The starting design was a 66-residue minibinder that laid two helices across a helical face of its target, a topology modulation protein from Bacillota. All structures and binding effects described here were computed, and none were measured.

Target sequence: MAKMKDSGSEKAMKRIVVIGCSGSGKSTFSRKLQQLTGNPLHHLDKMYWLPDWELRSDAEQDRIQKELVKEENWIIDGNYQRSLPIRLERADTVFLFDYPRRVCLYRALKRIVSNRKRTRPDMGEGCPERFDWEFIKFIWNFNKNNRPGLIALLDQEPDGITVHHFRKPREAANYLRALNEQKEEAA

Starting binder sequence: EEEEFDDFDELFKEMKKVIKEFIEKPKENGELDDEDSRELMEYFYKILEGYKNDGDDDDDDDLLLD

Computed backbone of the complex, before any changes:
Amino acid sequence: MAKMKDSGSEKAMKRIVVIGCSGSGKSTFSRKLQQLTGNPLHHLDKMYWLPDWELRSDAEQDRIQKELVKEENWIIDGNYQRSLPIRLERADTVFLFDYPRRVCLYRALKRIVSNRKRTRPDMGEGCPERFDWEFIKFIWNFNKNNRPGLIALLDQEPDGITVHHFRKPREAANYLRALNEQKEEAA
Amino acid sequence: EEEEFDDFDELFKEMKKVIKEFIEKPKENGELDDEDSRELMEYFYKILEGYKNDGDDDDDDDLLLD
Repeated sequence: MAKMKDSGSEKAMKRIVVIGCSGSGKSTFSRKLQQLTGNPLHHLDKMYWLPDWELRSDAEQDRIQKELVKEENWIIDGNYQRSLPIRLERADTVFLFDYPRRVCLYRALKRIVSNRKRTRPDMGEGCPERFDWEFIKFIWNFNKNNRPGLIALLDQEPDGITVHHFRKPREAANYLRALNEQKEEAA
Repeated sequence: EEEEFDDFDELFKEMKKVIKEFIEKPKENGELDDEDSRELMEYFYKILEGYKNDGDDDDDDDLLLD
């Protein structure tokens, strides 16, 4: 897979959506998936937050996403449920991270604590604390506020999209291992 | 990298501080009363205790909470 040769045999996993409970596992999975597939990786959170801690408007988010999905190969990581249909129109693969709330909260707390230890006075200036609170609130309410809509949207996509529904961290790890073995056998 | 955590006990101590910090702020704003704040804190502490005791099979426990 050294640079994505022009091969139609790879169309089965070219446009990949990664969504689900926010924690520390989804982004790591996306990066490993990028390494294994060669597809460009886009984190919506990084694209939508401006340097002054302001979020781009819904209209700007949609415009960015509409341009992004025109490409033939991509991995887009991020929930942003309102605009998910834009991605699903072109996606061939979806990875849904549907871990128990307790797992996601534990991972979020661990991440917050670890980041606070590594945070230096240079950038750790106060602002992240408010984002930590909003992050935990998001995870706390995910099963109520976000999950039903995500499932409903995925159920409406009958053909052409493969959905991988991960309910346990082990399932995501097993998938990546199997994909890596498949890549080595094709070489 | 400065690694301050020697084991899970120290990590969980710091996590408890974060939990207290985030529950007290909504309580001060009137978004949580005292009883709700106490129940939330107990919920988070129960999560940490589950992981402190080897933390296997957490997906089964989550099904009971949802």

The binder's first helix ran from the target's Y106, past L109 and V113, to W133. Its second helix covered target R102, L105, Y106 and W140, and its N-terminal loop reached target K117.

The first design, P26K, seemed to hurt predicted binding. Binder P26, in the first helix, had rested against target W133, and with lysine no reliable placement on the target emerged. A long, charged side chain may have been a poor substitute for a compact nonpolar one there.

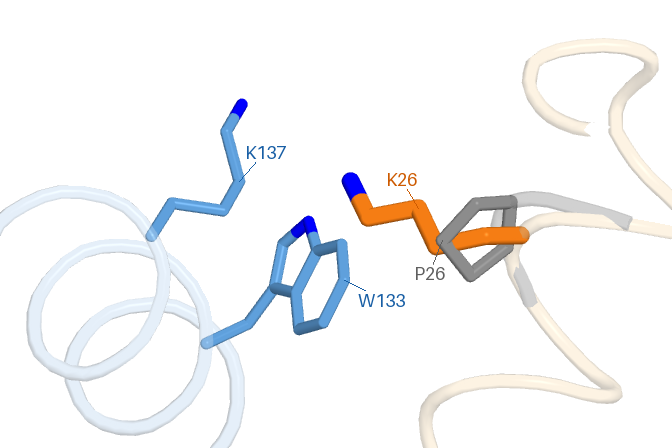
P26K laid onto the earlier pose near target W133 and K137, with the old side chain gray, the new one orange and target residues blue. Each close-up shows one of several predicted models, with close polar atoms joined by dashes; the description keeps to bonds found in a majority of the models.

Relative to the starting design, I47A weakened the predicted association. Binder I47, in the second helix, had touched target R102 and L105, and the alanine version had no dependable pose. A lone methyl group was probably too small to cover the leucine and the nonpolar stem of the arginine.

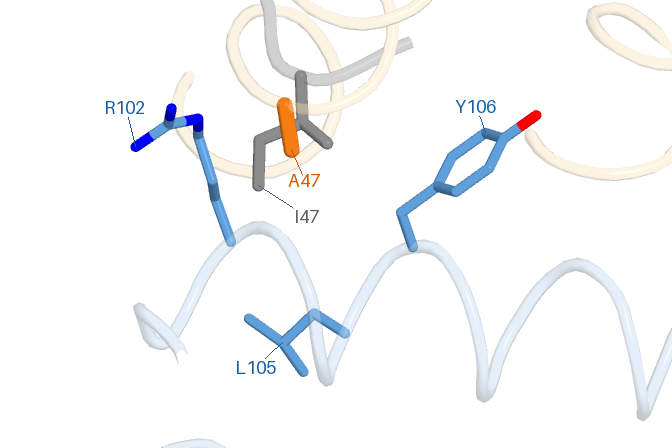
I47A with target R102, L105 and Y106.

Carrying F22Y, the binder was impaired in modelled binding. Its F22, in the first helix, had sat among target I112, D132, W133 and I136, and with tyrosine the pose became uncertain. The added hydroxyl may have crowded this site or been buried without a hydrogen-bonding partner.

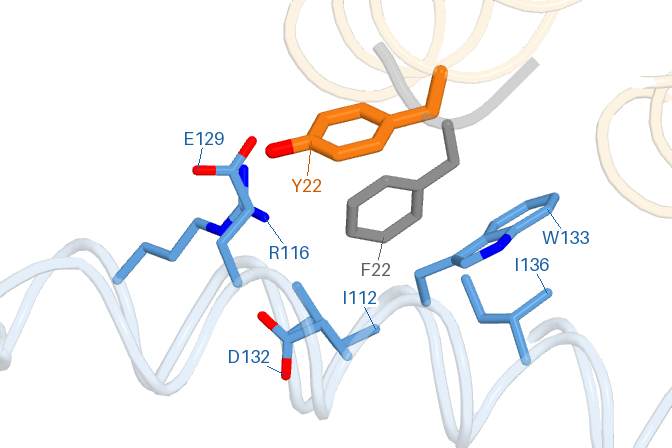
F22Y laid onto the earlier pose among target I112, D132, W133 and I136.

The M15V design was predicted to bind more weakly than the starting one. From the first helix, binder M15 had spanned target Y106, L109, K110 and V113, whereas the valine version could not be placed with confidence. Valine is shorter and less suited to helices, and either property could have mattered.

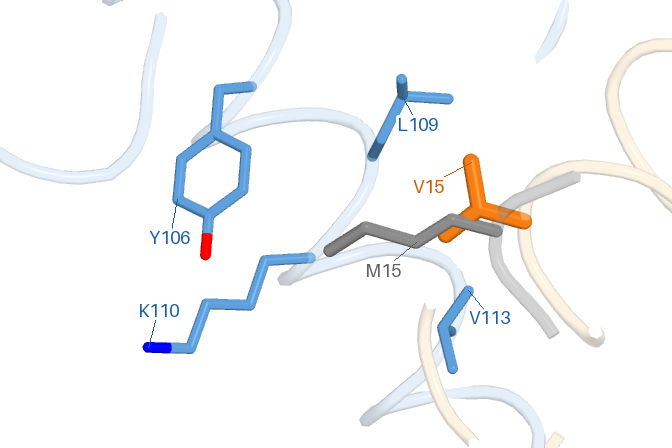
M15V laid onto the earlier pose beside target Y106, L109, K110 and V113.

In the modelled complex, F5W was an affinity-enhancing change, and it was carried forward. Binder F5, in the N-terminal loop, had lain against target V113 and K117, yet the larger tryptophan kept no consistent contact. Meanwhile, target L109 gained binder V18 as a neighbor and lost binder F44. These contacts did not explain the gain.

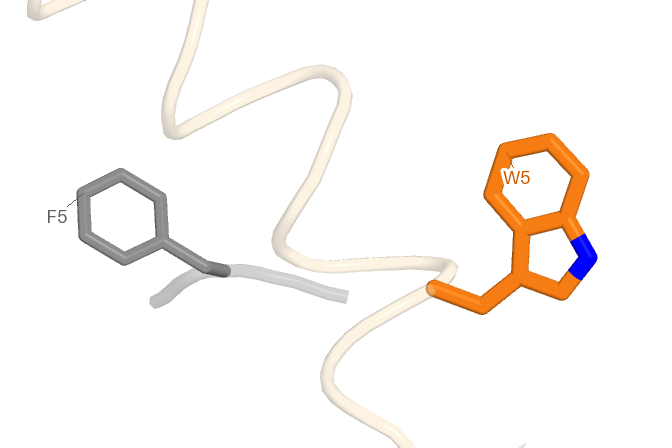
F5W, with the old binder laid onto the new pose and no target residue close enough to draw.

The predicted consequence of L11A was greatly weakened binding compared with the best design so far, now the F5W binder. Binder L11, in the first helix, had leaned on target K110, and with alanine no trustworthy pose remained. Lysine has a hydrocarbon stem beneath its charge, which leucine could presumably cover far better than alanine.

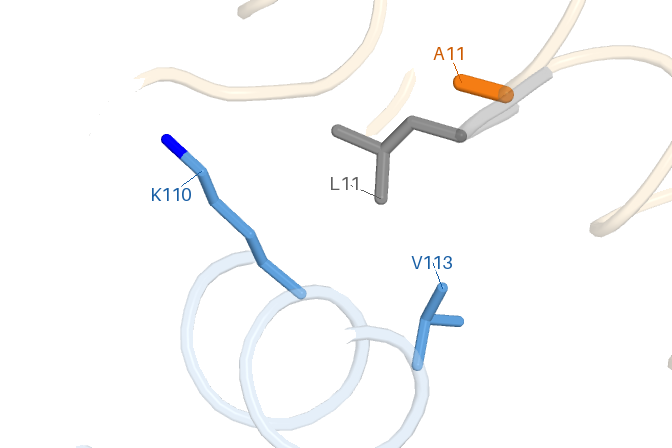
L11A laid onto the earlier pose near target K110 and V113.

Y51D appeared to hurt computed binding. Binder Y51, in the second helix, had met target Y106, and the aspartate version found no clear placement. A short, charged group likely could not replace the broad aromatic surface facing that ring.

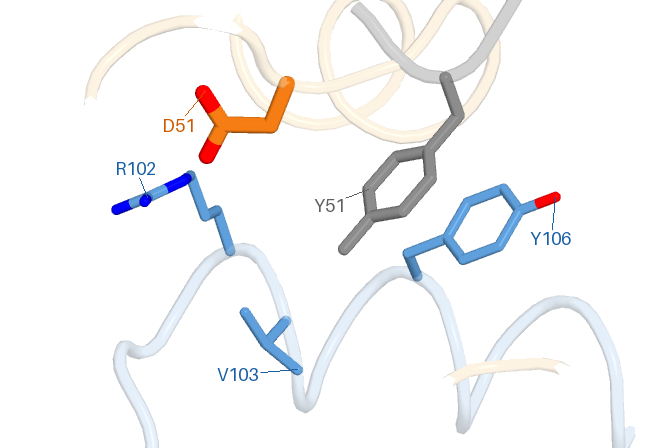
Y51D laid onto the earlier pose near target R102, V103 and Y106.

Relative to the best design so far, E21D weakened the modelled association. Binder E21, in the first helix, had formed a salt bridge with target R116 while lying near the like-charged E129. Aspartate, one carbon shorter, held no lasting contact and perhaps could not reach the arginine. New contacts from binder L32 to target W133 and binder F44 to target L109 did not compensate.

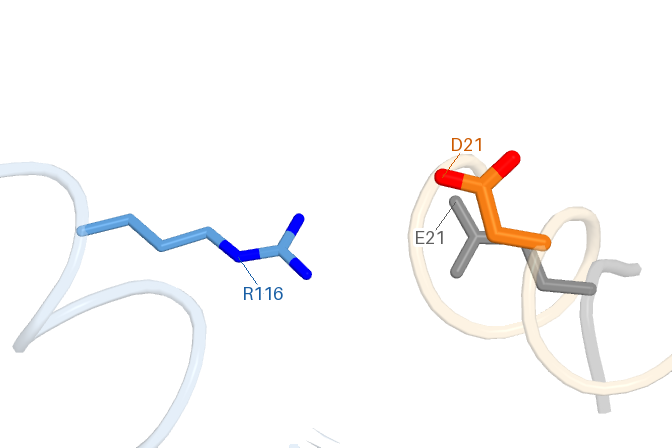
E21D with target R116.

Carrying D59E, the binder was essentially unchanged in predicted binding, and the change was not kept. Its D59, in the acidic C-terminal tail, had only grazed target P169, and glutamate found no regular partner, although binder F44 regained target L109. Exchanging one acid for another probably mattered little at such a peripheral site.

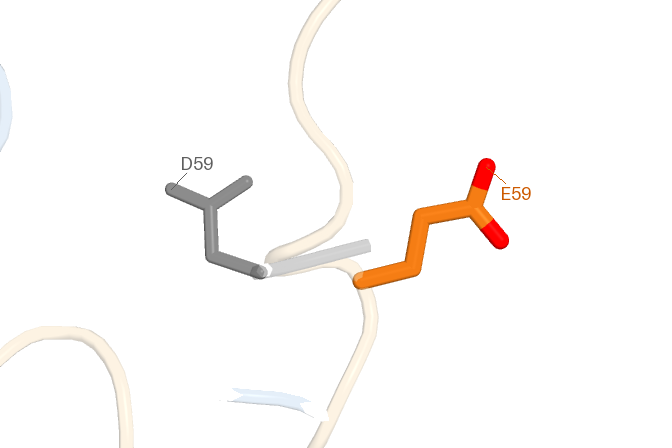
D59E, with the old binder laid onto the new pose and no target residue close enough to draw.

The L11Q design was expected to bind more weakly than the best design so far. Binder L11 had covered part of target K110, and glutamine left the pose in doubt. Together with the larger loss for alanine, this suggested that both bulk and nonpolar character counted here.

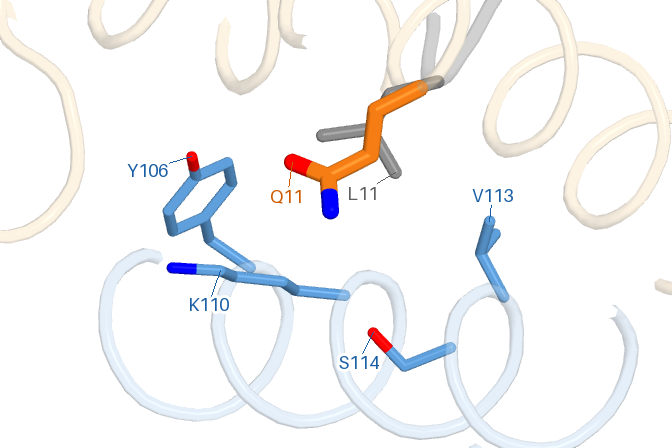
L11Q with target Y106, K110, V113 and S114.

For the modelled complex, L48R was a strongly affinity-reducing change. Binder L48, in the second helix, had pressed against target Y106, and the arginine version had no credible pose. It probably forced a bulky positive group into a nonpolar contact, on a face already rich in arginine and lysine.

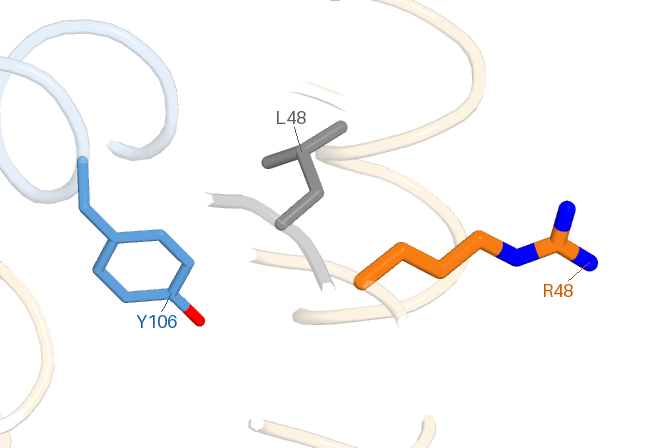
L48R laid onto the earlier pose beside target Y106.

The computed consequence of Y43F was weakened binding. Binder Y43, in the second helix, had touched target W140 and formed a hydrogen bond to target R101. Phenylalanine kept the ring contact but lost the bond, and binder V18 also parted from target L109. The hydroxyl therefore seemed useful at this polar edge.

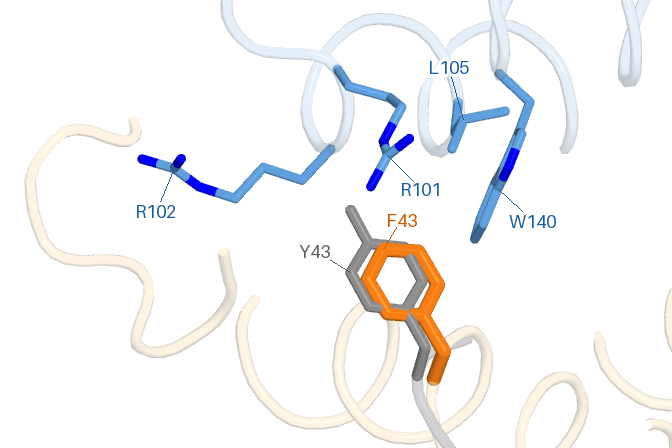
Y43F with target R101, R102, L105 and W140.

M15V, now made in the F5W binder, seemed to hurt predicted binding. Binder M15 had been touching target Y106, L109 and K110, and valine again left the placement unresolved. The same result in both backgrounds supported a need for methionine's reach.

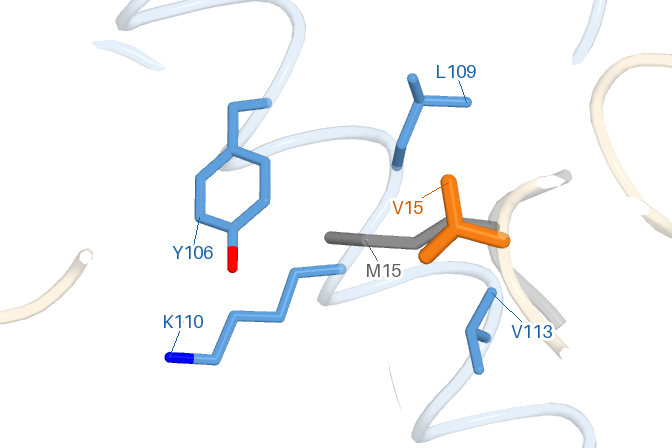
M15V with target Y106, L109, K110 and V113.

Relative to the best design so far, I47E greatly weakened the predicted association. Binder I47 had lain against target R102 and L105, and no convincing pose survived with glutamate. Despite the nearby arginine, the position apparently needed nonpolar surface rather than an opposite charge, consistent with the loss for alanine.

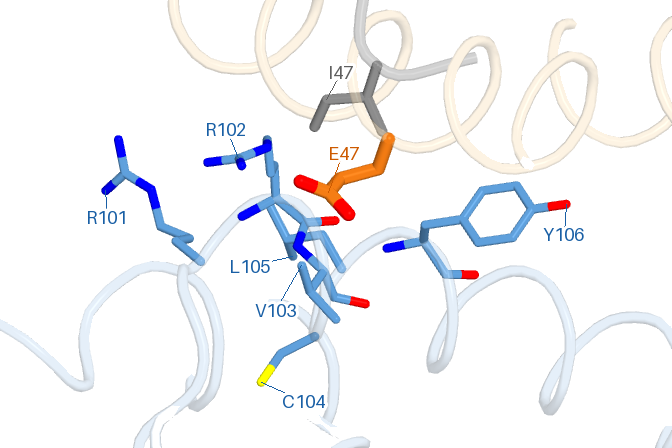
I47E laid onto the earlier pose near target R101, R102, L105 and Y106.

Carrying L40M, the binder was improved in modelled binding, and this became the best design so far. Its L40, in the second helix, had touched target W140, while methionine reached both W133 and W140. The pose shifted: binder F22 and F44 met target L109 and binder Y43 met target L105, while binder V18 left target L109 and I112. The flexible, sulfur-containing chain plausibly suited the two tryptophans, though the repositioning may also have contributed.

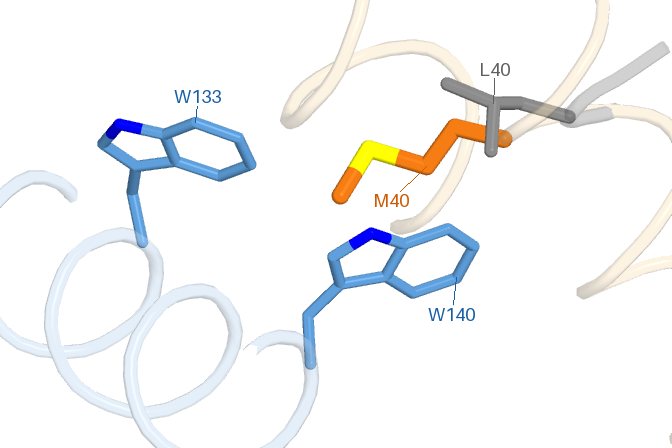
L40M with target W133 and W140.

The F22L design was predicted to bind more strongly than the F5W/L40M binder, and the change was kept. Binder F22 had contacted target L109, I112, D132, W133 and I136; leucine retained D132 and W133 and added E129. Binder V18 gained target L109 and R116. However, binder E3 lost its salt bridge to target R118, and binder L11 and E14 lost target K110 and V113, respectively. The contacts gave no clear explanation, but given the loss with tyrosine, a smaller nonpolar residue may have fitted more easily.

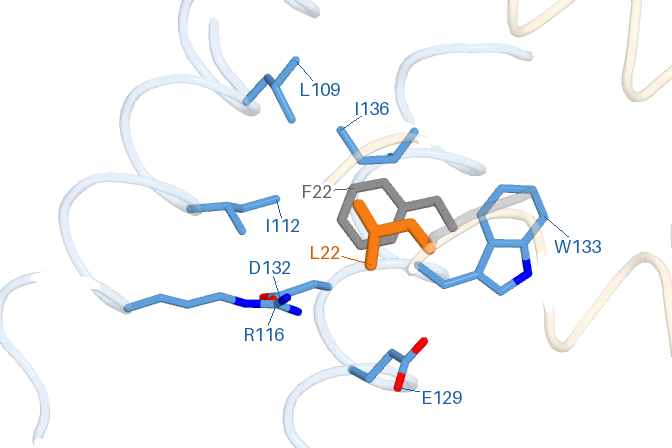
F22L among target L109, I112, R116, E129, D132, W133 and I136.

In the computed complex, P26A was an affinity-enhancing change, and it joined F5W/F22L/L40M. Alanine touched target W133, as binder P26 had. Binder L11 regained target K110 and binder F44 met target W140, while the salt bridge from binder E21 to target R116 disappeared. Alanine may have eased proline's constraint on the helix while, unlike lysine, staying small and nonpolar.

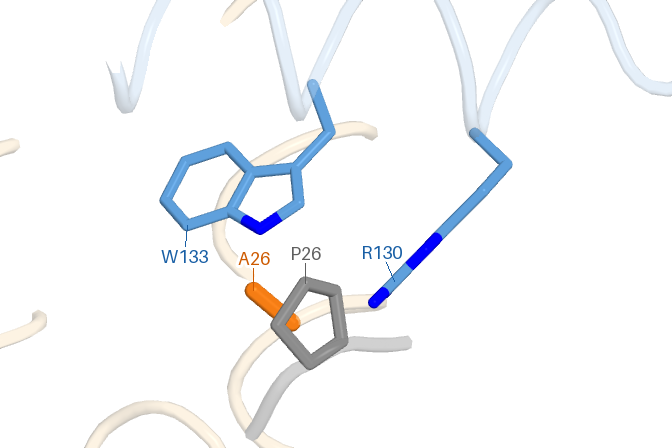
P26A with target R130 and W133.

The predicted consequence of I47V was roughly preserved binding, and the change was not adopted. Binder I47 had touched target R102, L105 and Y106, whereas valine kept only R102. Binder Y43 gained a hydrogen bond to the backbone of target R102, and binder F44 lost target W140. Unlike alanine or glutamate, valine apparently supplied enough nonpolar bulk.

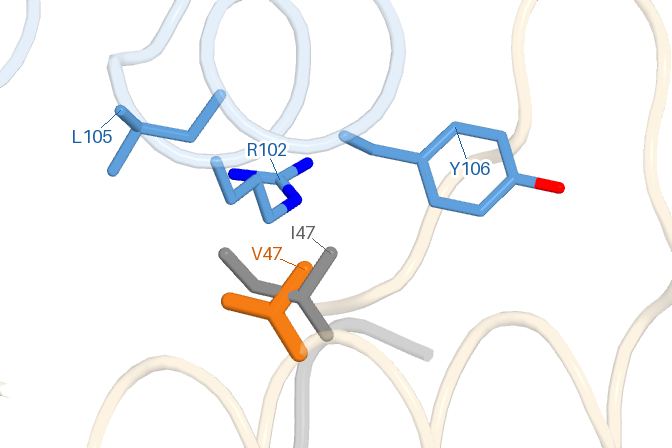
I47V with target R102, L105 and Y106.

The best design overall was F5W/F22L/P26A/L40M, predicted to bind far better than the start and with a confidently modelled interface.

Final binder sequence: EEEEWDDFDELFKEMKKVIKELIEKAKENGELDDEDSREMMEYFYKILEGYKNDGDDDDDDDLLLD

In this complex, binder W5 did settle against target V113, S114 and K117, with a hydrogen bond to S114. Binder Y43 lay against target R101, though without its earlier hydrogen bond. Acidic loop residues formed salt bridges around the rim: binder E4 with target R118, E31 with R130 and K137, D56 with K110, D58 with R107, and D61 with R170.

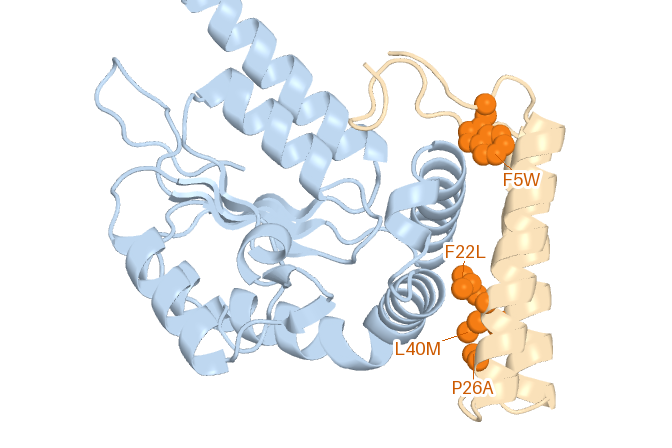
The final complex, with the target pale blue, the binder pale orange and side chains that differ from the start as orange spheres.

For this target, the predictions favored nonpolar coverage of L105, Y106, L109, V113, W133, W140 and the stem of K110. On the binder's first helix, that meant leucine at 11, long methionine at 15, leucine rather than an aromatic at 22, and small alanine at 26. On the second, it meant methionine at 40, tyrosine at 43 and 51, isoleucine or valine at 47, and leucine at 48. Binder V18, I19 and F44 also lined this surface but were never varied. Tryptophan was preferred at 5 and glutamate over aspartate at 21, although the latter's salt bridge did not persist.

The predictions disfavored trimming binder positions 11 or 47 to alanine, shortening 15 to valine, adding polarity at 11 or 22, and placing charge at 26, 47, 48 or 51. Acidic side chains found their modelled partners around the target's basic rim, while its center favored well-fitted nonpolar ones.